User: How does this minibinder sit on its target, an acetyltransferase from Armatimonadota?

Target: MSTEEAVLQTYTADCVQTAEERSAVFALRMLVFVEEQRVPIEEELDAYDITATHFLIRKAPAPENTEDGVVGTARLIDKGHGTGKIGRVAMHIEHRGVGAGAKLMLYIEEFARLEGYTELLLEAQTYAIGFYEKLGYVAEGDIFMDCDIPHRLMRYRLE

Starting binder: RSLEELMEELIEKYGTEPNERLVRAIRQMTDPEEREIAKELLELLLEQIEKYGKYFSAGRRRSR

Reply: Mostly through its third helix. Binder I37, A38 and L41 gather around target I50, helped by I26 from the second helix, while L44, Q48 and Y52 follow the target helix carrying F26, M30 and V34. The binder's next loop meets target I41 and E42. All structures and outcomes here are computed, with no binding measured.

User: The first step is A38L, where the binder's alanine rests against target I50. How would it change engagement?

Reply: It is predicted to weaken engagement greatly, and no reliable pose emerges. Leucine may be too large for the space. The starting design remains the parent sequence, the best so far, on which each step builds.

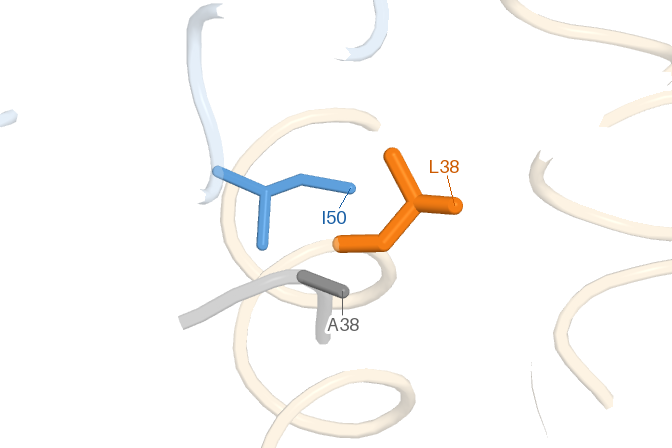
A38L beside target I50, with the old side chain gray, the new one orange and target residues blue. Dashes in these pictures mark polar contacts in a single prediction; a bond that most other predictions lack is treated as absent in the text.

User: Binder N19 and A58 are loop residues without steady target contacts. Does N19F/A58G hold on more tightly?

Reply: Seemingly yes, by prediction, and it becomes the parent sequence. F19 lies against target E42, and the G58 backbone hydrogen-bonds to that same glutamate. The ring may add packing while glycine lets the loop bend closer, but neither replacement can be credited alone.

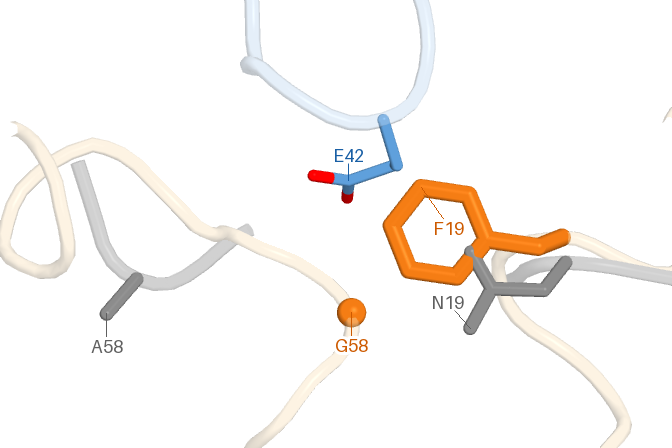
N19F/A58G near target E42, with the old binder laid onto the new pose.

User: Binder L22 touches target D46 and A47, and A38 touches target I50. Would L22V/A38L make the binder better?

Reply: Probably not; it looks far worse, with no dependable placement. A38L did that alone, so this says little about valine at 22.

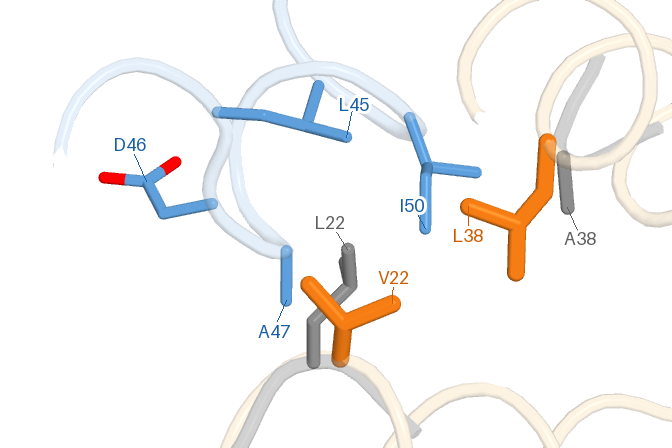
L22V/A38L with target L45, D46, A47 and I50.

User: What happens to binding with A38V, again facing target I50?

Reply: Predicted binding gets much weaker, and the pose is again uncertain. Even valine's short branch seems to be more than this spot can hold.

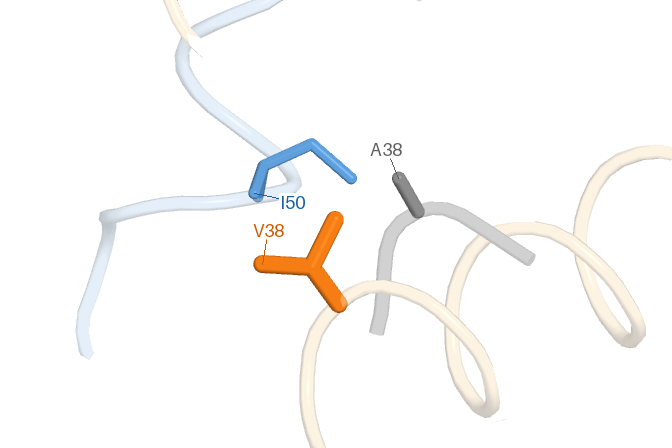
A38V beside target I50.

User: Binder I26 meets target I50, and Y52 covers target M30, V34 and E35. How would I26A/Y52W change engagement?

Reply: It weakens modelled engagement sharply. A26 makes no steady contact, and W52 keeps only target E35. Binder L22 also leaves target A47, and Y55 loses a backbone hydrogen bond with target I41. Lost hydrophobic packing at either replaced position could be responsible.

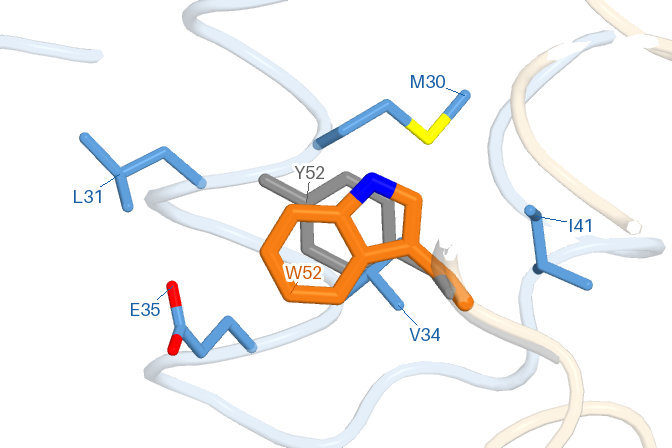
Y52W among target M30, L31, V34, E35 and I41.

User: R27, in the binder's second helix, has no steady target contact. Does R27K grip more tightly?

Reply: Seemingly not; its predicted grip stays similar, although binder Y52 slips off target V34. Lysine keeps the charge and also stays clear of the target, which may be why it matters little. The parent sequence stands.

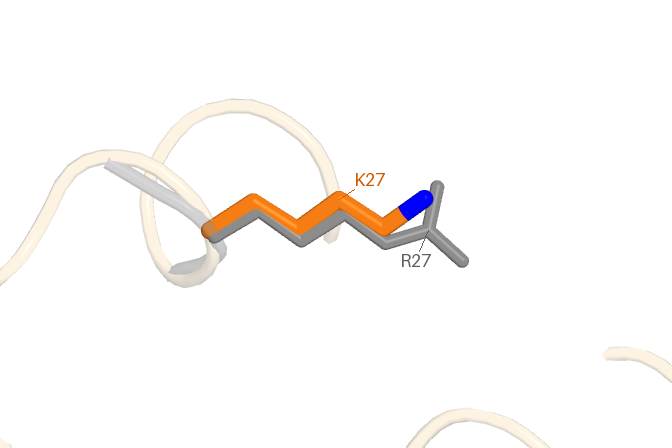
R27K, with no target residue close enough to draw.

User: Binder E40 touches target A19 and forms a salt bridge with target R22. Would E40K be better?

Reply: Probably not; it looks worse in the prediction. K40 loses both partners. Binder L44 picks up target R22, but contacts with target V34 and I41 fall away farther along. Putting a positive charge where an acid paired with arginine is the likely cost.

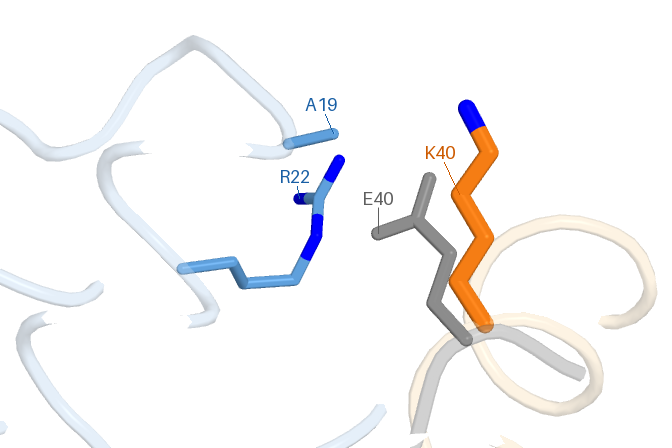
E40K near target A19 and R22.

User: Binder L41 sits against target F26, D49 and I50, and F56 against target I41 and E42. What happens with L41A/F56Y?

Reply: Binding is expected to get much weaker. Y56 keeps the old ring's partners, whereas A41 only grazes target I50. Binder E34 and E40 lose target T51 and A19 respectively, though L44 gains target R22. A hollow left by the leucine is plausible, but the tyrosine's share is unknown.

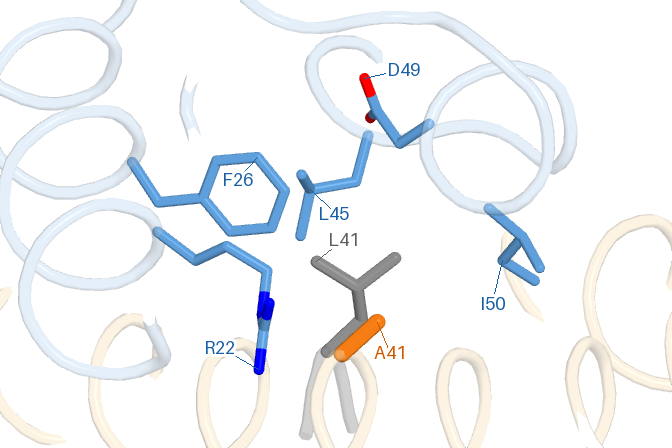
L41A with target R22, F26, L45, D49 and I50.

User: How would A38N, at the alanine against target I50, change engagement?

Reply: It weakens predicted engagement drastically, leaving no trustworthy pose. Polar asparagine fares like leucine and valine, so size looks like the shared problem: the helix probably needs to lie very close here.

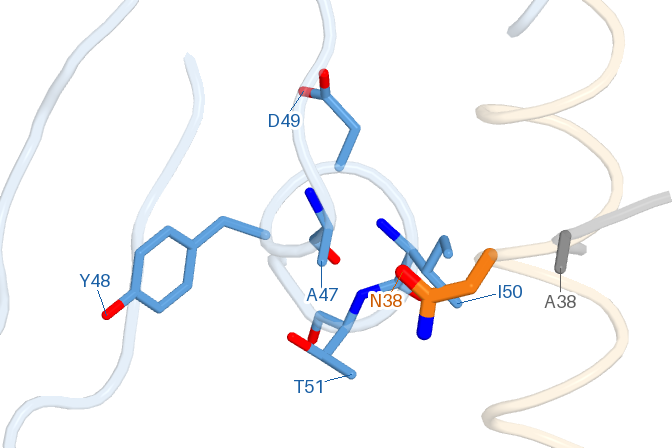
A38N laid onto the earlier design's pose, with target A47, Y48, D49, I50 and T51.

User: Binder L22 contacts target D46 and A47, and I37 contacts target I50. Does L22F/I37L hold on more tightly?

Reply: Seemingly not; its modelled grip loosens greatly. F22 retains both partners, but L37 meets target R22 instead of I50. Binder Y55 and S57 lose backbone hydrogen bonds to target I41 and E42. Either new shape might shift the binder enough to disturb those distant bonds.

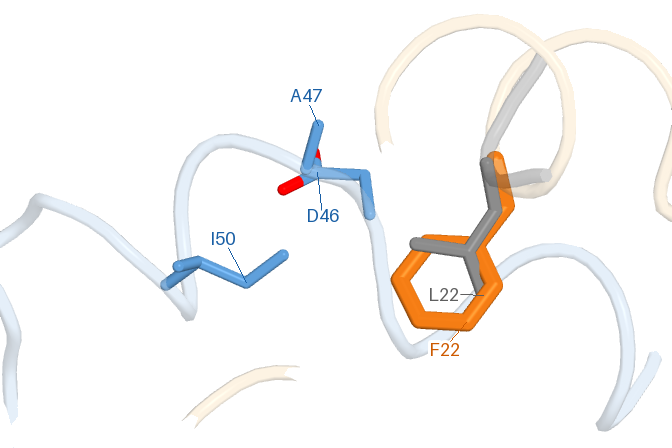
L22F beside target D46, A47 and I50.

User: Binder L44 lies against target S23 and F26. Would L44F make the binder better?

Reply: Probably, yes, going by the prediction, so it joins N19F/A58G in the parent sequence. F44 gives up target S23 but spans target F26, A27, M30 and L45. A broad, flat ring seems to cover this hydrophobic patch more fully than leucine does.

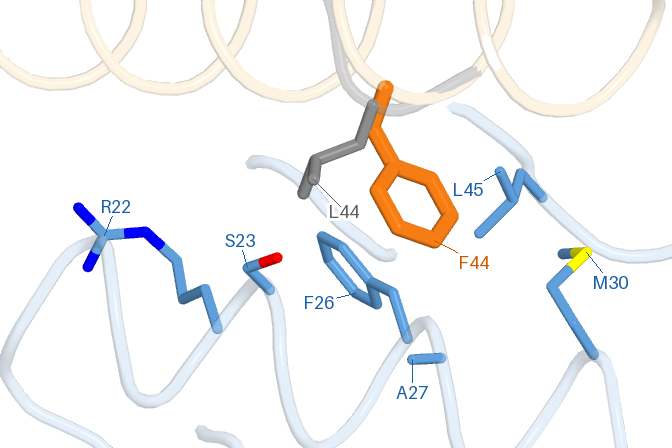
L44F among target R22, S23, F26, A27, M30 and L45.

User: Binder S57 touches target P40 and hydrogen-bonds to target E42 through backbone and side chain. What happens with S57T?

Reply: Nothing really; computed binding is roughly unchanged, and serine stays. T57 preserves those contacts, presumably because it also offers a hydroxyl.

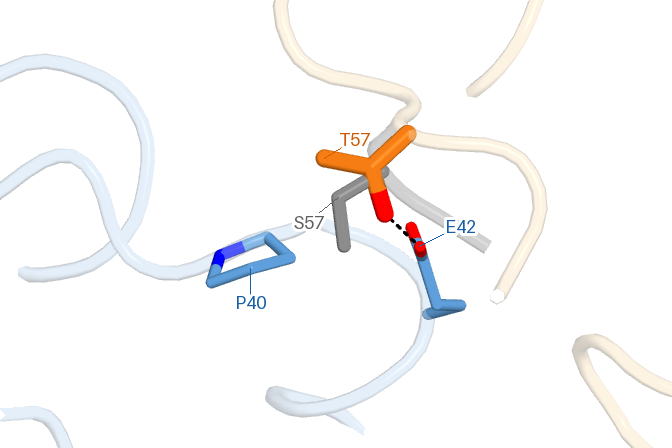
S57T beside target P40 and E42.

User: How would I11L/S57T change engagement? Binder I11, in the first helix, has no steady contact, while S57 meets target P40 and E42.

Reply: It leaves predicted engagement about the same and is not kept. L11 stays off the target, and T57 mimics serine again. Binder R64 gains a backbone hydrogen bond to target D146, with no evident benefit.

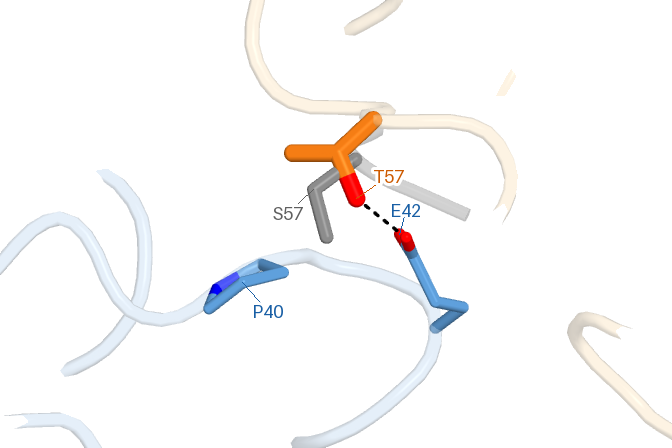
S57T, from the I11L/S57T variant, beside target P40 and E42.

User: Binder E34 rests on target T51. Does E34Q hold on more tightly?

Reply: Seemingly not; the expected grip stays similar, and glutamate remains. Q34 touches target I50 instead. With no salt bridge to lose, the charge here appears dispensable.

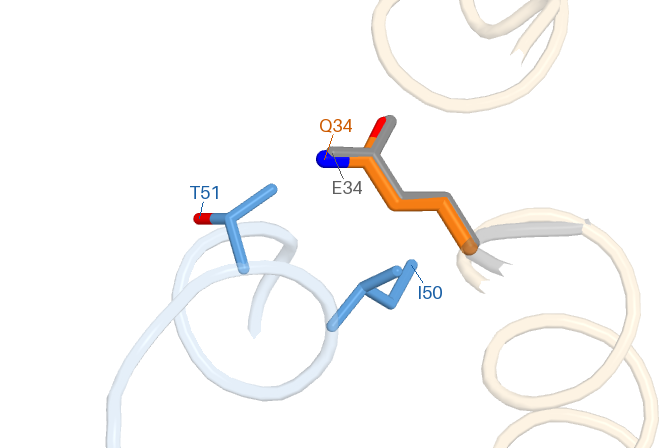
E34Q near target I50 and T51.

User: Would S57N be better, given the serine's contact with target P40 and bonds to target E42?

Reply: Probably not; it looks unchanged in the model, so the parent sequence stays. N57 keeps only the backbone bond to target E42, while binder R62 gains a salt bridge with target D148. That may compensate, or the backbone bond, common to all three residues tried, may be what counts.

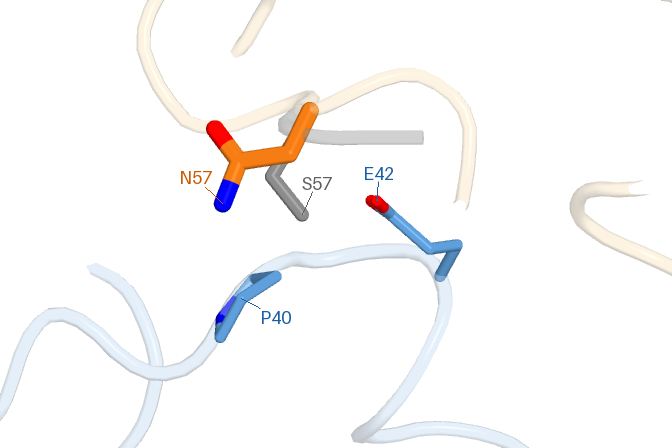
S57N beside target P40 and E42.

User: Binder F44 spans target F26, A27, M30 and L45. What happens to binding with F44M?

Reply: Predicted binding gets weaker. M44 falls back to target S23 and F26, just like leucine, and binder G58 loses its backbone bond to target E42. Being hydrophobic seems insufficient here without the ring's breadth.

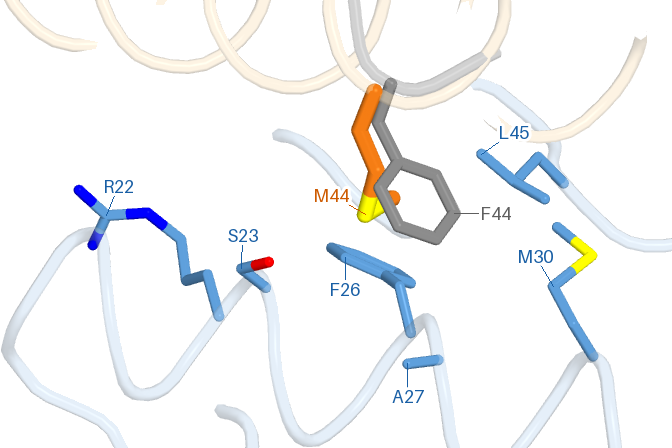
F44M among target R22, S23, F26, A27, M30 and L45.

User: Which design is best overall?

Reply: N19F/L44F/A58G, which is predicted to be far better than the start and has a confidently modelled interface.

Final binder: RSLEELMEELIEKYGTEPFERLVRAIRQMTDPEEREIAKELLEFLLEQIEKYGKYFSGGRRRSR

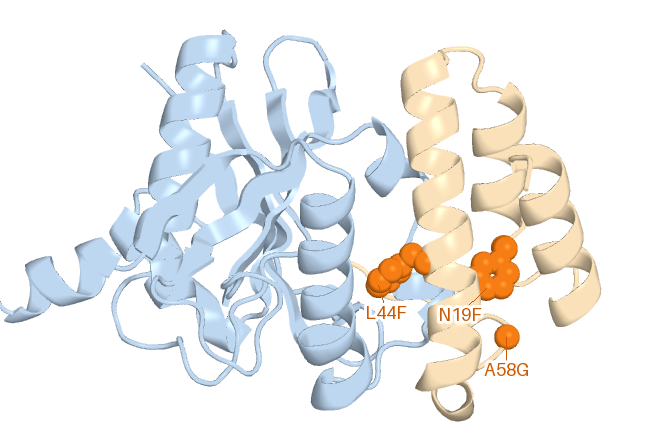
The final complex, target pale blue and binder pale orange, with side chains that differ from the start as orange spheres.

User: So what does this target want from a binder?

Reply: The predictions favor a close-fitting third helix, with tiny alanine at binder 38 against target I50, an acid at 40 facing target R22, and phenylalanine at 44 over target F26, A27, M30 and L45. They favor keeping binder L22, I26, I37, L41 and Y52, though those were only replaced in pairs.

Around target E42, they favor binder F19 and G58 together, with backbone hydrogen bonds from the loop starting at 57. Binder positions 11, 27, 34 and 57 tolerate the similar residues tried. Avoid enlarging 38, reversing the charge at 40, or trading the ring at 44 for a slimmer side chain.